# Editing a minibinder against a STAS domain-containing protein

The target is a STAS domain-containing protein from Eubacteriales.

Target sequence: MRMEIDLPLLLPYVEKIRQRLLDQAAGVRRIVFTAPGLDAAGLQLIVALQKEFPHVAVELAPEGPGEIFRELLAGEVRPGV

Starting binder: DAWDEIAERIERVSRSKKKVGEGLRALFRSDKRRVRKAGLSREERERVKRELFEYYEEVIDFFASR

In silico complex, binder last:
Amino acid sequence: MRMEIDLPLLLPYVEKIRQRLLDQAAGVRRIVFTAPGLDAAGLQLIVALQKEFPHVAVELAPEGPGEIFRELLAGEVRPGV
Amino acid sequence: DAWDEIAERIERVSRSKKKVGEGLRALFRSDKRRVRKAGLSREERERVKRELFEYYEEVIDFFASR
Repeated sequence: MRMEIDLPLLLPYVEKIRQRLLDQAAGVRRIVFTAPGLDAAGLQLIVALQKEFPHVAVELAPEGPGEIFRELLAGEVRPGV
Repeated sequence: DAWDEIAERIERVSRSKKKVGEGLRALFRSDKRRVRKAGLSREERERVKRELFEYYEEVIDFFASR
């Protein structure tokens, strides 16, 4: 099941995003963030997602610093690099 | 100040995890610009900086431990 989130991953919105995820995350295998924007609060939320739902794929909007973290999050489970 | 502490920790993780460091530097540059342009009062700005510092600490610990 795929879940789209149209709120930016920024400090003013992360609490609303977190609440929506808590309400709807059961059975979700892919979360897609469609709104542009990323700050440290948003990135921390994604880190928490990876820790709590390690089998859920997280996709970020292709803008700015989000691109590099999409690659890093995908590669962080590989040992040795 | 909080900006200086964030920068120092990014440099530290950069020594062992180059791509993580590159991503965090780009994110930090973007965050500083966003806070500067937000039109915040001095008190609001200091509060946001402290919140971001705590988030940076958590993110750095995560990527540094992997």

All structures and binding outcomes here are computed predictions, not measurements.

1. How does binding shift, if at all, with the binder edit Tyr55Ala? It is predicted to shift upward. In helix 3, Tyr55 lies against the target's Leu11, Ala40, Ala41 and Gln44; alanine keeps only Ala40 and Gln44. Binder Leu27, Leu52 and Arg66 gain contacts, suggesting that removing the ring lets the binder settle closer. This variant becomes the parent, the design that later steps edit until another improves on it.

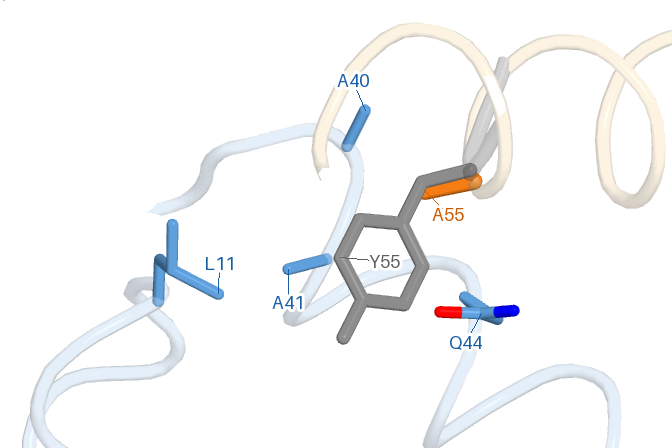
Tyr55Ala, with the old side chain gray, the new one orange, and target Leu11, Ala40, Ala41 and Gln44 blue. Each close-up shows one of several predicted models, with close polar atoms joined by dashes; the text counts only contacts that most of the models share.

2. Is binding preserved with Ser30Glu and Arg47Glu? Yes, predicted binding is essentially preserved. In helix 2, Glu30 rests on target Pro65, which serine only grazes, while binder position 47 makes no lasting contact either way. A few contacts elsewhere disappear, and the parent stays.

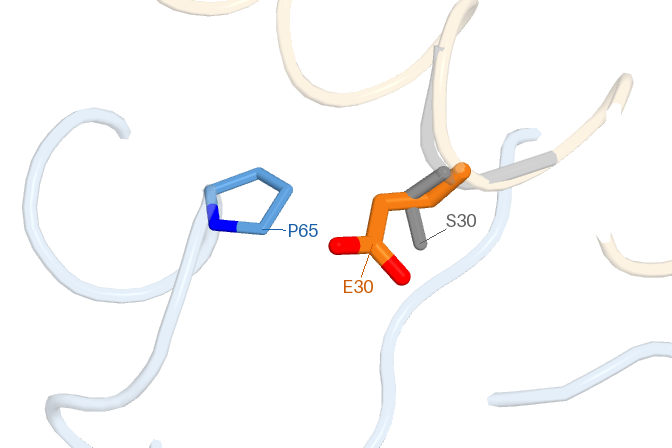
Ser30Glu beside target Pro65.

3. Might a variant with Lys19Arg, Glu58Asp and Phe62Tyr bind more poorly? No; it is expected to bind better. Arg19, like lysine, touches target Ile68 and Leu72 and pairs with Glu71. The shorter Asp58 keeps the hydrogen bond to target Gln44 but loses the packing. Tyr62 stays on target Val47 and Lys51 and adds a hydrogen bond to Glu76. That bond may help, though no edit is tested alone. All three enter the parent.

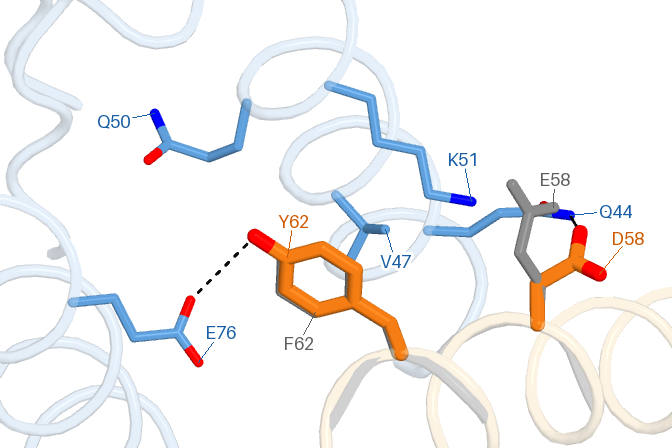
Phe62Tyr and Glu58Asp with target Gln44, Val47, Lys51 and Glu76.

4. Which way, if any, does binding move with Arg19Tyr, Arg34Tyr and Tyr56Asn? Predicted binding falls steeply, and no reliable bound arrangement emerges. In the parent, Arg19 forms a salt bridge with target Glu71, Arg34 touches target Leu10, and Tyr56 covers target Ala40. Losing positive charge or aromatic packing could each contribute.

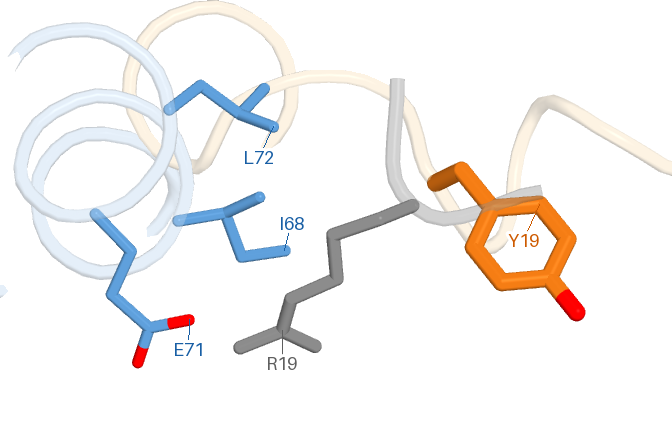
Arg19Tyr overlaid on the parent's pose, near target Ile68, Glu71 and Leu72.

5. Does binding hold up with Arg19Trp, Glu22Arg and Phe63Lys? No, it is greatly reduced in the prediction, and the binder shifts position. Phe63 nestles against target Leu43, Phe69 and Leu73, whereas lysine only brushes Leu73; its charge probably suits this hydrophobic patch poorly. Trp19 gives up arginine's contacts to lie on target Glu76, and Arg22 finds no steady partner.

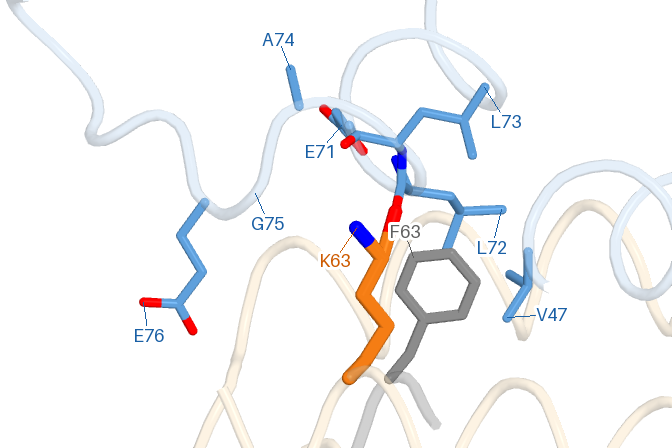
Phe63Lys with target Val47, Leu72, Leu73 and Glu76.

6. Would Leu27Phe, Glu54Trp and Phe63Leu be expected to weaken binding? Yes, much poorer binding is expected. In helix 2, Phe27 keeps most of leucine's partners but trades target Pro65 for Leu43. Leu63 reaches only target Leu72, and position 54 still hardly meets target Gln44. Too much bulk at binder position 27, too little at 63, or both may be responsible.

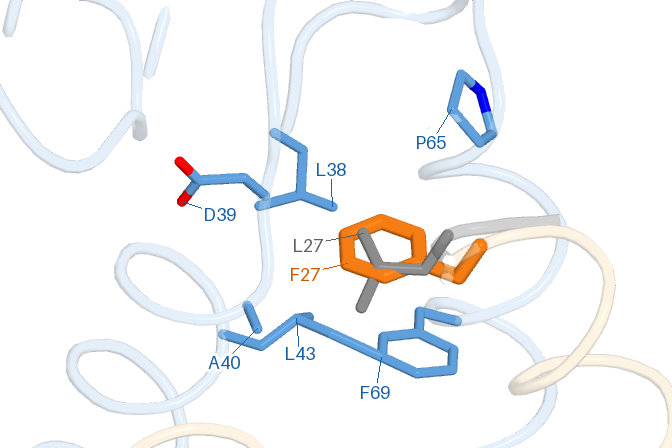
Leu27Phe among target Leu38, Asp39, Ala40, Leu43, Pro65 and Phe69.

7. How does binding respond to Leu24Met, Asp31Asn and Tyr56Asn? It is predicted to drop sharply, and the binder cannot be placed with confidence. The parent's Leu24 sits on target Phe69, its Asp31 hydrogen-bonds to the backbone of target Ala40, and its Tyr56 leans on that alanine. Tyr56Asn also appears in step 4, making it a suspect without proving it the cause.

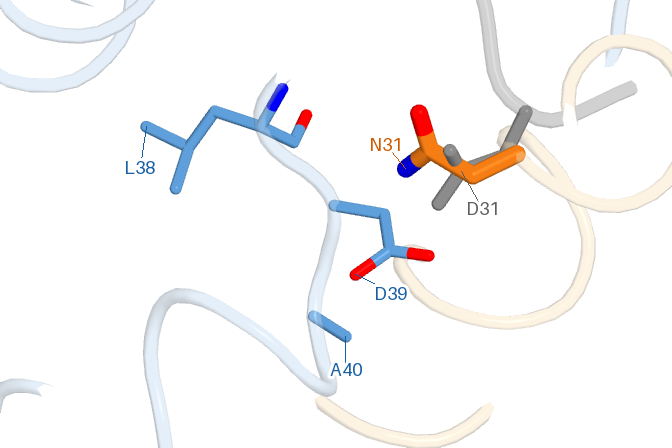
Asp31Asn beside target Leu38, Asp39 and Ala40.

8. Is binding retained with Leu27Trp, Asp31His and Ala55Lys? No, modelled binding is far weaker, with no dependable complex. All three parent residues contact target Ala40 and every replacement is larger, so crowding is a plausible explanation.

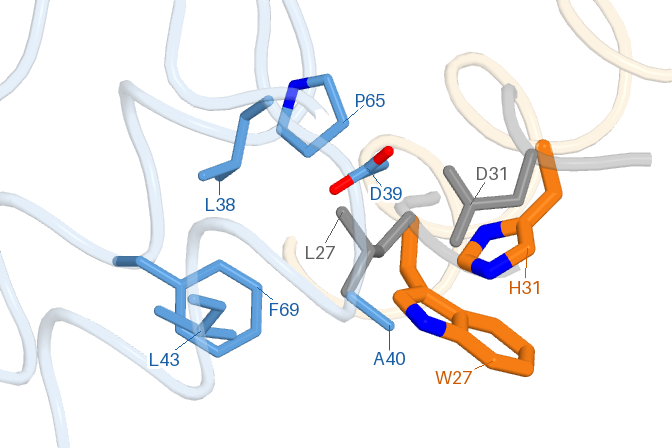
Leu27Trp and Asp31His overlaid on the parent's pose, near target Leu38, Asp39, Ala40 and Phe69.

9. Might Asp31Glu with Glu51Gln bind more poorly? Yes, poorer binding is expected. Glu31 keeps the backbone hydrogen bond to target Ala40 and remains near the like-charged Asp39, while Gln51 still touches target Leu11. Binder Ala26 and Leu52 lose contacts, however, perhaps because the longer acid nudges the binder away.

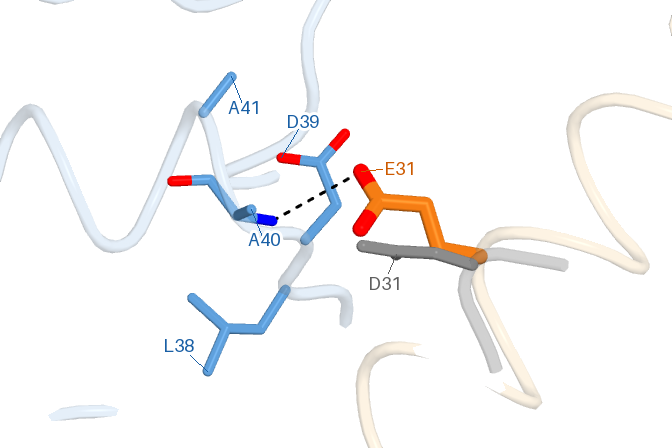
Asp31Glu with target Leu38, Asp39, Ala40 and Ala41.

10. How does binding shift, if at all, with Asp58Glu alone? Predicted binding hardly shifts. Glutamate keeps the hydrogen bond to target Gln44, packs against it again and adds a salt bridge to target Lys51. The extra contacts bring no clear benefit, so the parent keeps aspartate.

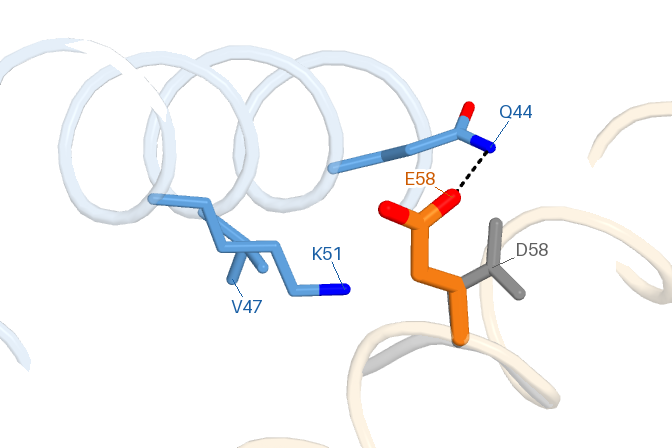
Asp58Glu with target Gln44, Val47 and Lys51.

11. Is binding preserved with Leu27Tyr, Leu52Val and Val59Met? No, it is predicted to be much reduced, and no convincing placement is found. In the parent, Leu27 spans the target's Leu38, Asp39, Ala40, Pro65 and Phe69, Leu52 meets target Asp39, and Val59 meets target Leu43 and Gln44. Larger side chains at 27 and 59 may not fit.

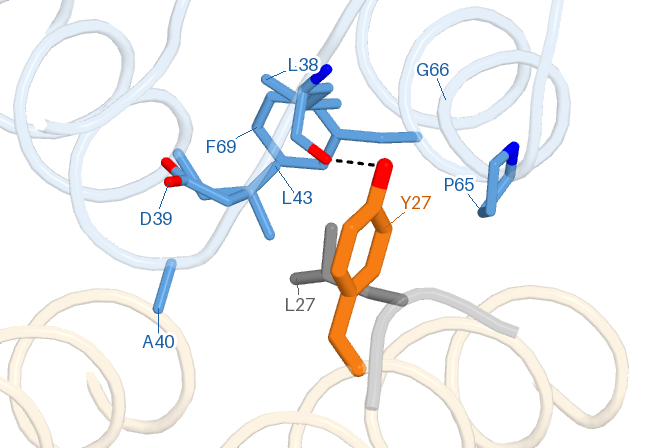
Leu27Tyr among target Leu38, Asp39, Ala40, Pro65 and Phe69.

12. Should weaker binding be expected from Leu27Ser and Arg66Lys? Yes, far weaker binding is predicted. Small, polar serine only skims the surface that leucine covers. At the binder's end, Lys66 loses arginine's salt bridge to target Glu76, and contacts with target Leu10 and Leu11 vanish elsewhere. Lost hydrophobic packing is a likely cost, though the edits are not separated.

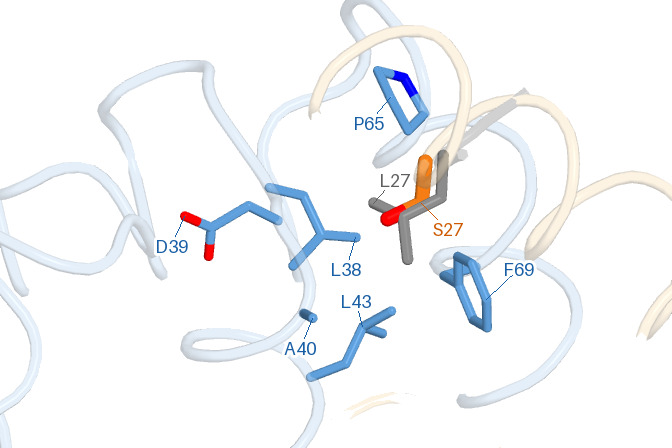
Leu27Ser among target Leu38, Asp39, Ala40, Leu43 and Pro65.

13. What happens to binding with Lys49Glu and Arg66Gln? It shifts upward in the prediction. Binder position 49 has no stable contact before or after, Gln66 gives up the salt bridge to target Glu76, and binder Arg34 leaves target Leu10. The contacts do not explain the gain, but the bridge appears dispensable, which points toward Leu27Ser in step 12. Both edits join the parent.

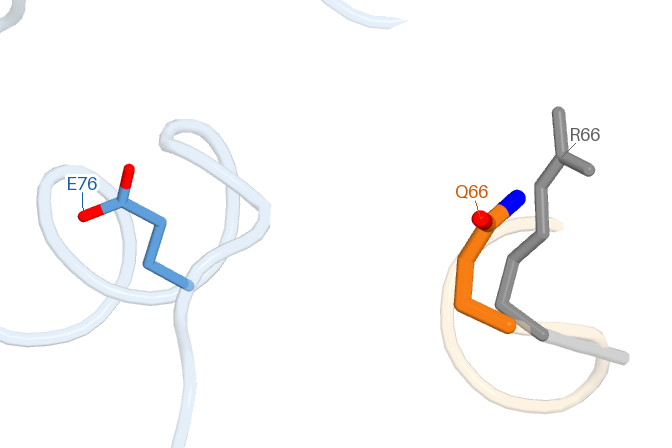
Arg66Gln near target Glu76.

14. Is binding maintained with Ala55Thr? No, computed binding is greatly reduced. Threonine touches target Ala40 and Gln44 as alanine does, and binder Leu27 gains target Leu43. Yet binder Asp31 stops packing against target Asp39, and binder Val48 and Glu51 leave target Leu11. The branched side chain probably acts as a wedge in a tight space, consistent with step 1.

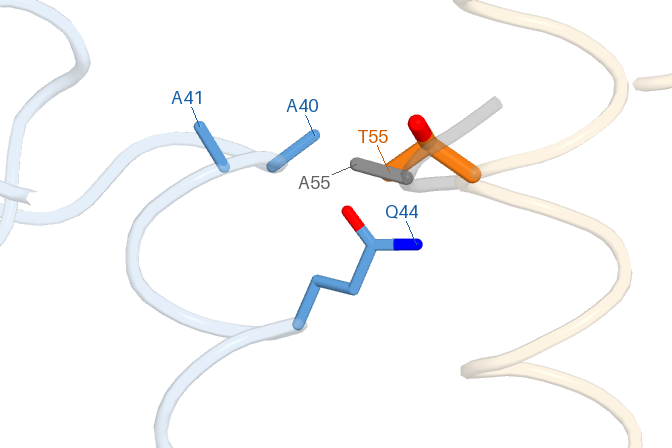
Ala55Thr with target Ala40, Ala41 and Gln44.

15. Might Val20Ala, Asp31Glu and Asp58Glu give poorer binding? Yes, a large loss is expected. Valine rests on target Leu72, which alanine scarcely reaches, while both lengthened acids keep their hydrogen bonds. Since Asp58Glu alone makes little difference in step 10, suspicion falls on the other two edits.

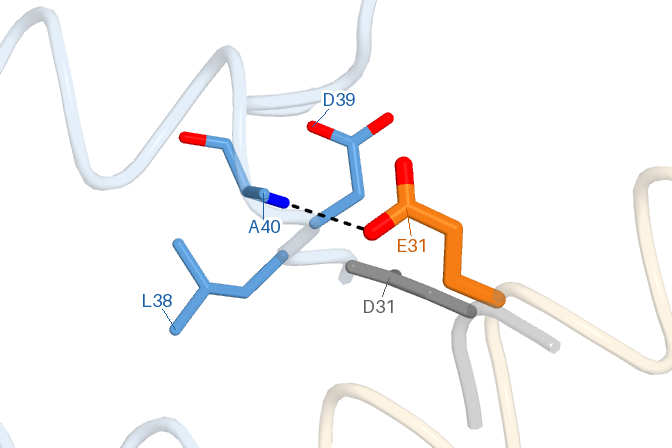
Asp31Glu beside target Leu38, Asp39 and Ala40.

16. How does binding change, if at all, with Leu27Phe and Ala55Gly? It is predicted to fall a long way, leaving no trustworthy complex to inspect. Phenylalanine may crowd leucine's place beside target Leu38 and Pro65. Glycine removes the methyl group facing target Ala40 and Gln44 and could also loosen helix 3.

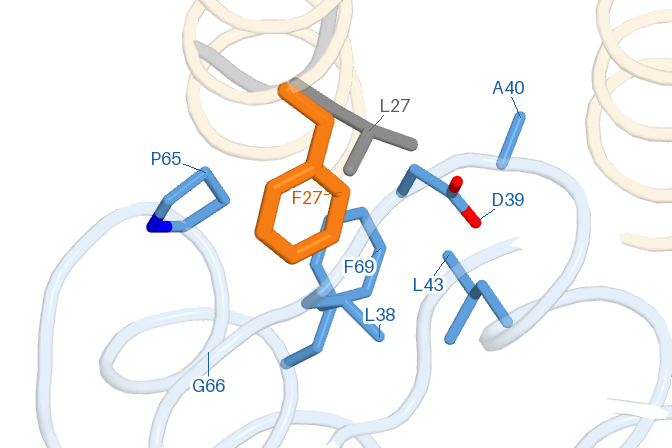
Leu27Phe overlaid on the parent's pose, near target Leu38, Ala40, Pro65 and Phe69.

17. Is binding preserved with Asp1Ser, Ser30Glu and Arg33Glu? It is predicted to be preserved and improved. Glu30 settles onto target Pro65, while binder positions 1 and 33 still lack steady contacts. Binder Arg34 regains target Leu10 and hydrogen-bonds to the backbone of target Leu38, although binder Leu52 leaves target Asp39. The variant carrying Ser30Glu in step 2 shows no gain, so that edit cannot simply take the credit. All three are kept.

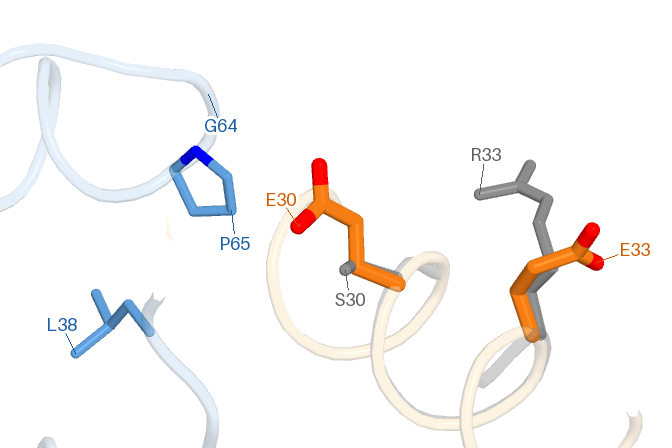
Ser30Glu and Arg33Glu with target Leu38, Gly64 and Pro65.

The best design comes from step 17 and is predicted to bind far better than the start. It carries Asp1Ser, Lys19Arg, Ser30Glu, Arg33Glu, Lys49Glu, Tyr55Ala, Glu58Asp, Phe62Tyr and Arg66Gln.

Final binder: SAWDEIAERIERVSRSKKRVGEGLRALFREDKERVRKAGLSREERERVERELFEAYEDVIDYFASQ

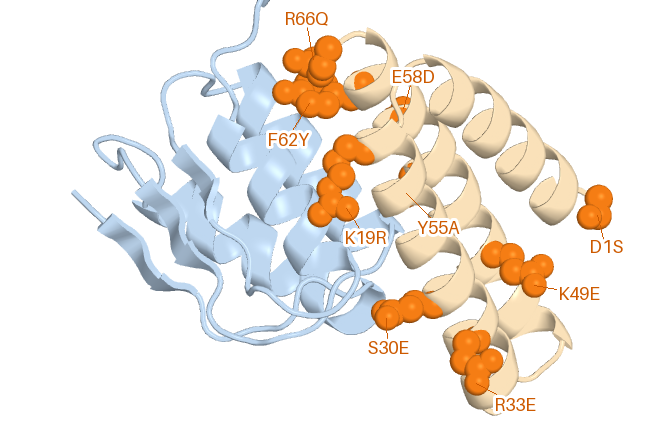
The final complex, with the target pale blue, the binder pale orange and side chains that differ from the start as orange spheres.

The predictions favor a closely fitted hydrophobic core on binder helices 2 and 3. Val20, Leu24, Val59 and Phe63 cover the target's Leu43, Phe69, Leu72 and Leu73, and Leu27 lies between target Leu38 and Pro65. Around target Ala40, they favor Asp31, Tyr56 and especially the small Ala55, which outperforms both tyrosine and threonine in single edits.

Around this core, the favored design has Arg19 pairing with target Glu71, Arg34 reaching the backbone of target Leu38, and Tyr62 on target Val47 and Lys51. Either acid at binder position 58 can bond to target Gln44.

The predictions argue against aromatics or serine at binder position 27, replacing Asp31, shrinking Val20, and removing the rings at 56 or 63, though these warnings all come from combined edits. An additional salt bridge is no guarantee of better predicted binding.